# Mutating a minibinder against a Diploscapter pachys SH2 domain-containing protein

The target is an SH2 domain-containing protein from Diploscapter pachys.

Target sequence: MDNYHTYVNMEESVEWGYIVRSTTENSDGTSNYPYSEENLFNLAEELAPKPKAVRCLNDNFKLPRYGDVYHGLIEGEEILRLLTEAGEGGYLIQKLRKSQQAYMLCFMFNGKAHYYKLNYDSGEHFISNKRFKTVEELVADVLKTMHLELHREDYIRRLKTND

Starting binder: NEIEDDMVINQLRYEYHNEYKEVVKKMKKANKKETKKILKEAKKKAKELAEKALEEVKDSSKEVKEEVKESQKWFLEFVQLVFERKMRRSQ

All structures and binding effects here are computational predictions, not measurements.

## Round 1: S71K

S71K is predicted to improve binding. Ser71, on the binder's third helix, makes no lasting contact with the target. Lysine reaches the target's Glu149, packing against it and forming a salt bridge. Other contacts shift too, but this charge pair is the likeliest source of the gain. The mutant becomes the parent, the design on which later mutations are made.

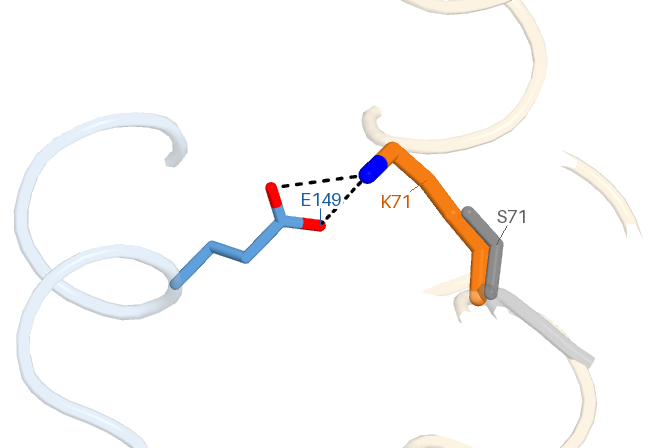
S71K beside the target's Glu149, with the old side chain gray, the new one orange and target residues blue. Dashes in these pictures mark polar contacts in a single prediction; the text follows the consensus of the predictions, so the two can differ.

## Round 2: K21I, K28F and E70A

Together these mutations are predicted to impair binding severely. On the first helix, Ile21 still packs against the target's Phe41 and removes a positive charge near its Lys130. However, Phe28 and Ala70 give up salt bridges to the target's Glu38 and Arg152 and offer nothing in return. The damage cannot be assigned to any one change, and the parent stays.

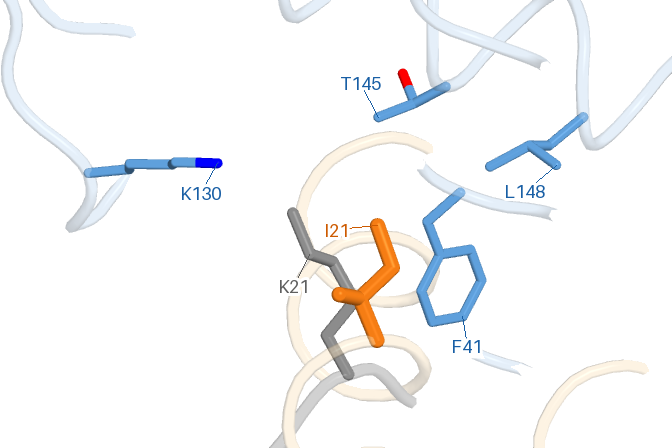
K21I with the target's Phe41, Lys130, Thr145 and Leu148.

## Round 3: R13L

Predicted binding is essentially unchanged by R13L. The binder's Arg13 lies against the target's Thr145, Met146 and Glu149, forming a salt bridge with the last. Leucine keeps only the packing against Thr145 and Glu149, while small gains appear further along the helix. The charge seems dispensable, though the parent keeps arginine.

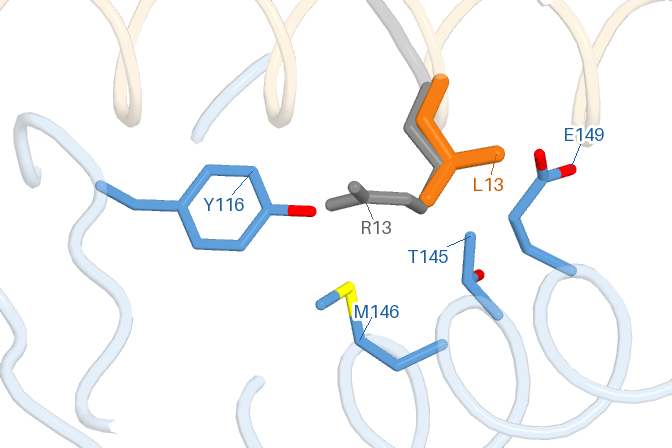
R13L with the target's Tyr116, Thr145, Met146 and Glu149.

## Round 4: I3V, Y14S and N18Y

This trio is predicted to impair binding and is discarded. The binder's Tyr14 nestles among the target's Ile127, Ser128, Val142 and Thr145 and hydrogen-bonds to Asp141. Serine trades all that for a hydrogen bond to the target's Tyr116. Val3 preserves isoleucine's contacts and Tyr18 adds packing against the target's Asn129, so the missing ring at position 14 is the main suspect.

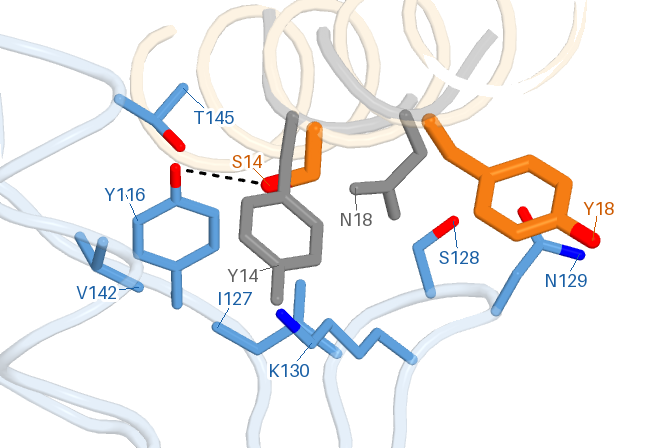
Y14S and N18Y with target residues including Tyr116, Ile127, Asn129 and Val142.

## Round 5: N18F, K21E and M87I

The combination is predicted to improve binding, and all three mutations enter the parent. Where the binder's Asn18 only grazes the target's Ser128, phenylalanine rests against Asn129 and Lys130. Glu21 keeps its contact with the target's Phe41 and replaces a likely repulsion from Lys130 with salt bridges to Lys130 and Lys144, despite the nearby Asp141. Position 87 stays off the interface. Both packing and charge matching could contribute.

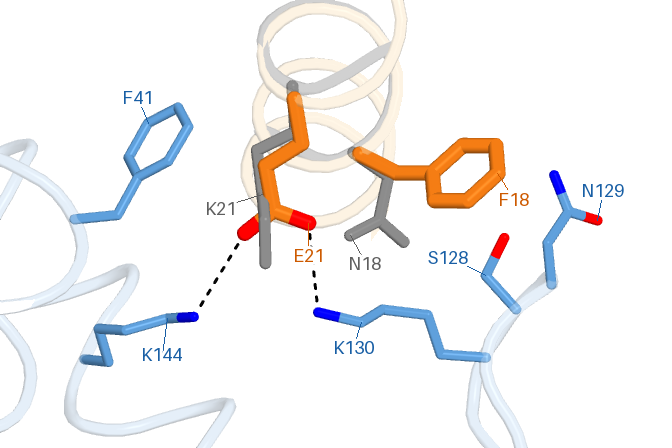
K21E and N18F with the target's Phe41, Asn129, Lys130 and Lys144.

## Round 6: K28E, K71R and L81D

Here the mutations are predicted to impair binding, so the parent stands. Glu28 turns a salt bridge with the target's Glu38 into a meeting of like charges. Asp81 abandons leucine's packing against the target's Ile156, Leu159 and Lys160, as might be expected of a short, charged side chain on a greasy patch. Arg71 retains the bridge to the target's Glu149 and looks least responsible.

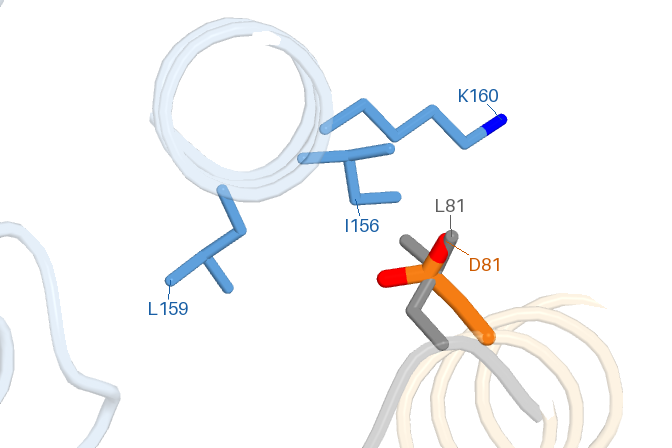
L81D with the target's Ile156, Leu159 and Lys160.

## Round 7: I3N, L81F and R85K

These substitutions are predicted to impair binding sharply and are dropped. The binder's Arg85 forms a salt bridge with the target's Glu37 and a hydrogen bond to the Leu159 backbone. Lysine, with the same charge but a shorter reach and no branched tip, holds neither. Phe81 loses contact with the target's Ile156, while Asn3 still touches its Tyr115. Disruption along the third helix is the probable cause.

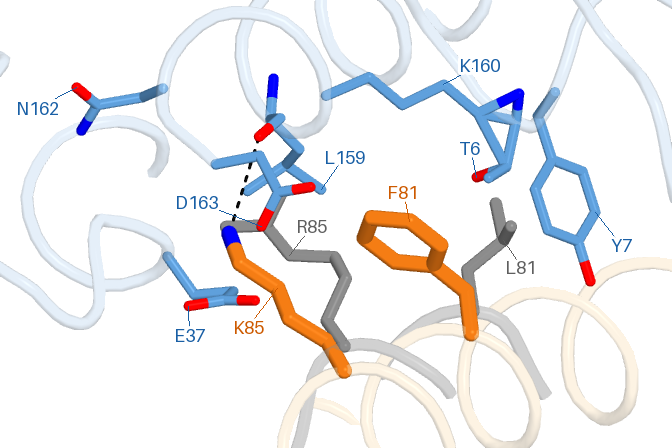
R85K and L81F with target residues including Glu37, Leu159, Lys160 and Asp163.

## Round 8: D6N

D6N is predicted to leave binding about the same. Like the binder's Asp6, asparagine packs against the target's Tyr115 and hydrogen-bonds to its backbone. The hydrogen bond to the target's His114 disappears, apparently at little cost. The parent retains aspartate.

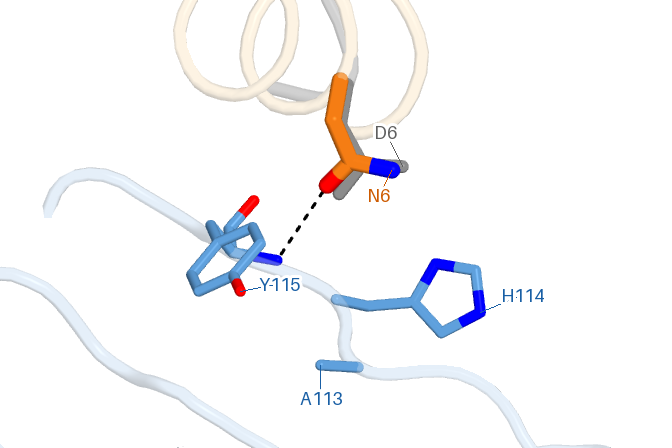
D6N with the target's Ala113, His114 and Tyr115.

## Round 9: E15D

Shortening the binder's Glu15 to aspartate makes little predicted difference to binding. Glutamate only brushes the target's Ser128, whereas aspartate hydrogen-bonds to it. Such a bond may be worth little when water can satisfy both partners, and the mutation is not kept.

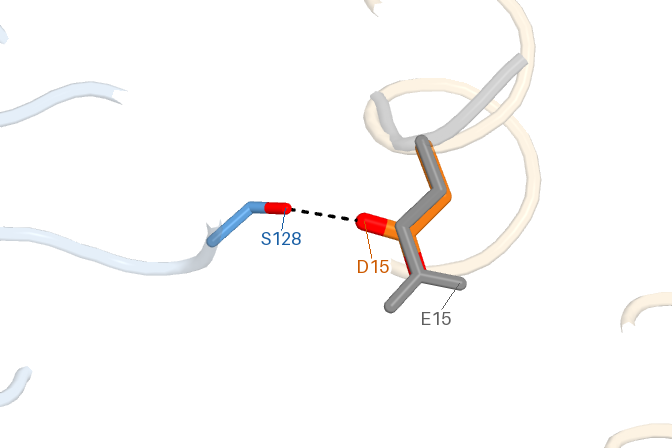
E15D beside the target's Ser128.

## Round 10: Y14F, E77L and F78A

This set is predicted to impair binding greatly. Without a hydroxyl, Phe14 cannot hydrogen-bond to the target's Asp141, though it still packs nearby. Ala78 surrenders the ring that covers the target's Arg152, Tyr155, Ile156 and Leu159. Leu77 touches the target's Ile156 just as glutamate does. Losses at positions 14 and 78 could both matter, and the parent is retained.

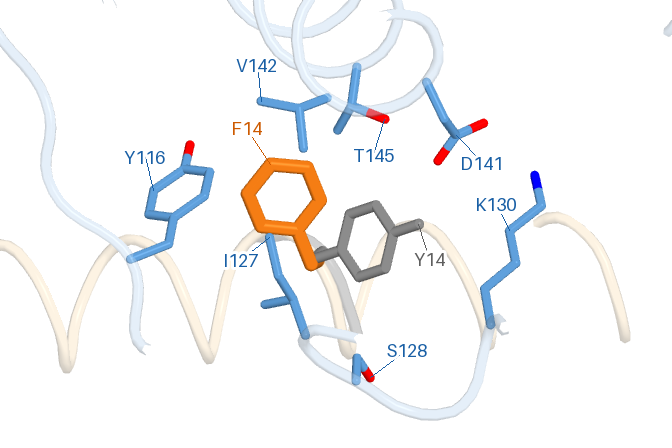
Y14F with target residues including Tyr116, Ile127, Asp141 and Val142.

## Round 11: K28A

With K28A, predicted binding holds roughly steady. Alanine removes the binder's salt bridge to the target's Glu38, suggesting that this pair contributes little and that its loss alone is unlikely to explain round 2. Lys28 remains in the parent.

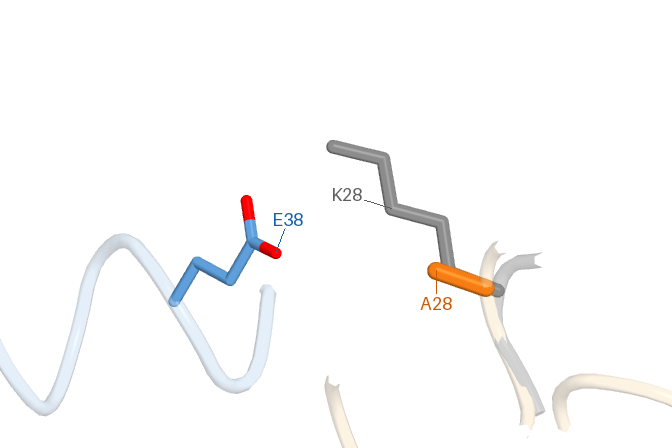
K28A beside the target's Glu38.

## Round 12: M7R

M7R is predicted to impair binding and is rejected. The binder's Met7 lies across the target's strand residues Met104, Tyr115, Tyr116 and Lys117, while arginine touches only Met104. A charged group probably suits this largely nonpolar surface poorly, especially beside a lysine.

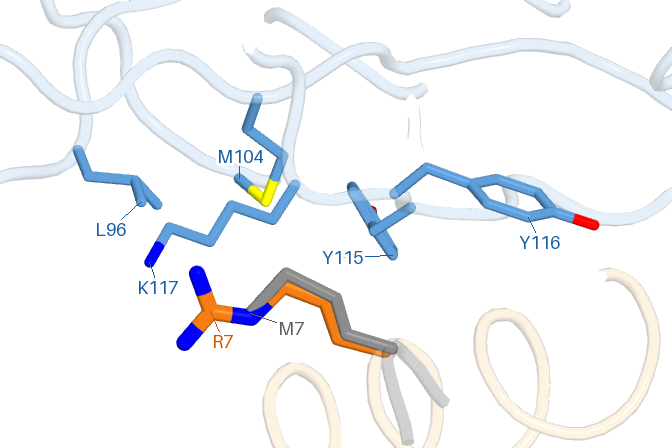
M7R with the target's Met104, Tyr115, Tyr116 and Lys117.

## Round 13: E70I

No clear change in binding is predicted for E70I. In this parent, the binder's Glu70 hardly reaches the target's Arg152, so little is lost when isoleucine makes no lasting contact. The parent stays as it is.

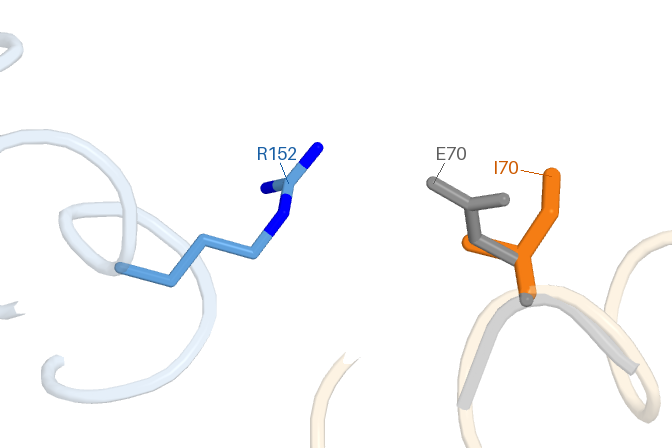
E70I beside the target's Arg152.

## Round 14: H17V, V82H and S90L

These three are predicted to improve binding and are carried forward. Val17 packs against the target's Thr145 and Leu148 as histidine does, but with a compact, nonpolar side chain. His82 adds a hydrogen bond to the target's Glu37, which valine only touches. Position 90 remains off the interface. The binder's Tyr20 and Trp74, among others, also gain contacts, and no single mutation can take the credit.

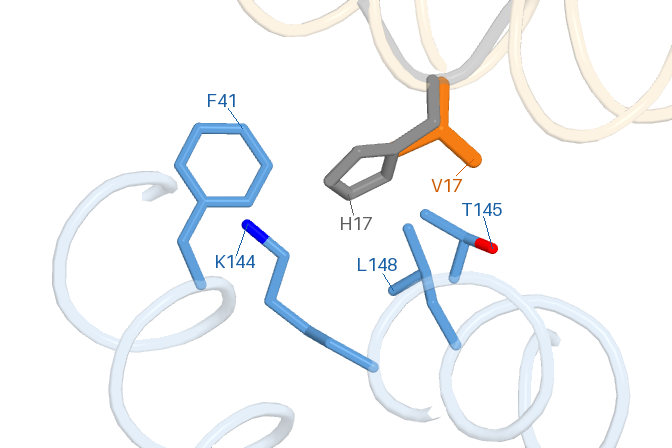
H17V with the target's Phe41, Lys144, Thr145 and Leu148.

## Round 15: R13P

Proline in place of the binder's Arg13 is predicted to impair binding heavily. It still touches the target's Glu149 but loses the salt bridge and the packing against Met146. Leucine loses those too without harm in round 3, so the likelier problem is the backbone: proline lacks the amide hydrogen a helix needs. Arginine stays.

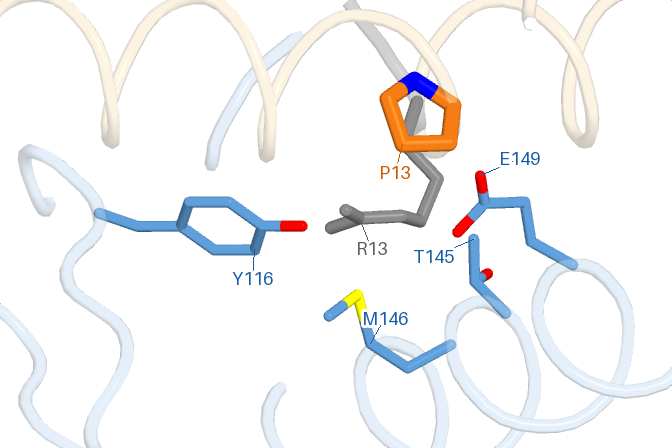
R13P with the target's Tyr116, Thr145, Met146 and Glu149.

## Round 16: E2Q, Y14F and K71Q

The three changes are predicted to impair binding and are set aside. Phe14 again loses the hydrogen bond to the target's Asp141, and its contacts shift from Ile127 and Thr145 toward Lys130 and Phe132. Neutral Gln71 gives up the salt bridge to the target's Glu149. Either could explain the decline, whereas position 2 makes no lasting contact before or after.

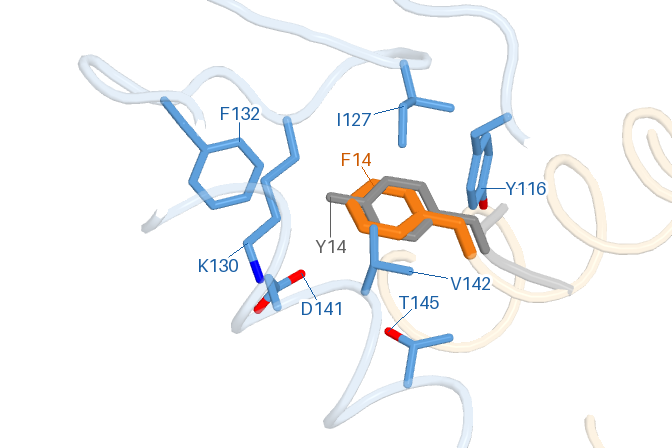
Y14F with target residues including Ile127, Lys130, Phe132 and Asp141.

## Round 17: M7I

M7I is predicted to have little effect on binding. Isoleucine loses methionine's contacts with the target's Met104 and Lys117 but keeps Tyr115 and Tyr116. Compared with arginine in round 12, this suggests that nonpolar packing against the tyrosines is what counts. The parent keeps methionine.

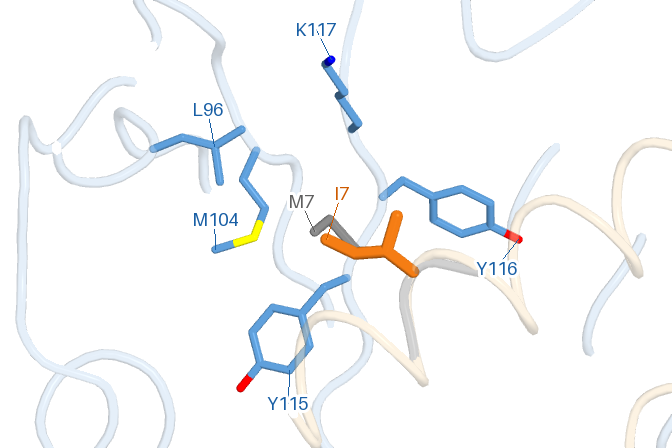
M7I with the target's Met104, Tyr115, Tyr116 and Lys117.

## The final design

The best design comes from round 14 and carries H17V, N18F, K21E, S71K, V82H, M87I and S90L. It is predicted to bind far better than the starting design, with a confidently modelled interface.

Final binder: NEIEDDMVINQLRYEYVFEYEEVVKKMKKANKKETKKILKEAKKKAKELAEKALEEVKDSSKEVKEEVKEKQKWFLEFVQLHFERKIRRLQ

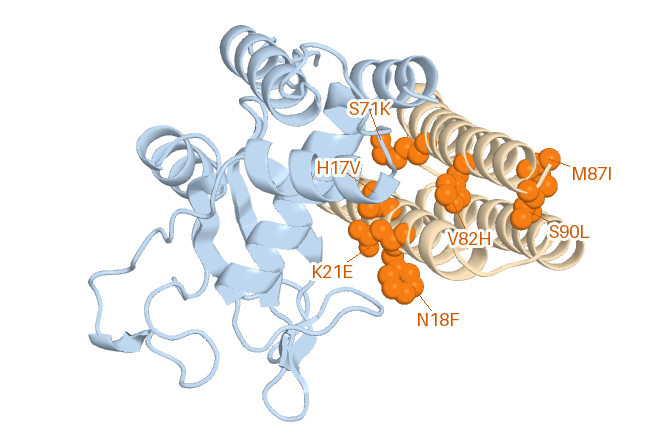
The final complex, with the target pale blue, the binder pale orange and side chains that differ from the start as orange spheres.

## What this target wants from a binder

The predictions favor an interface carried by the binder's first and third helices. Single mutations support a nonpolar side chain at position 7, against the target's Tyr115 and Tyr116, a helix-compatible residue at 13, and a positive charge at 71, facing the target's Glu149.

Evidence from combined mutations is less certain. On the first helix, it favors tyrosine at 14 to pack and bond with the target's Asp141, valine at 17, phenylalanine at 18, and glutamate at 21 near the target's Lys130 and Lys144. On the third, it favors Phe78 and Leu81 over the target's Ile156 and Leu159, with His82 and Arg85 engaging its Glu37.

Binder positions 6, 15, 28 and 70 tolerate the single substitutions tried. The predictions argue against arginine at 7 and proline at 13 and, more tentatively, against shrinking the aromatics at 14 and 78, placing an acid at 81 or swapping Arg85 for lysine.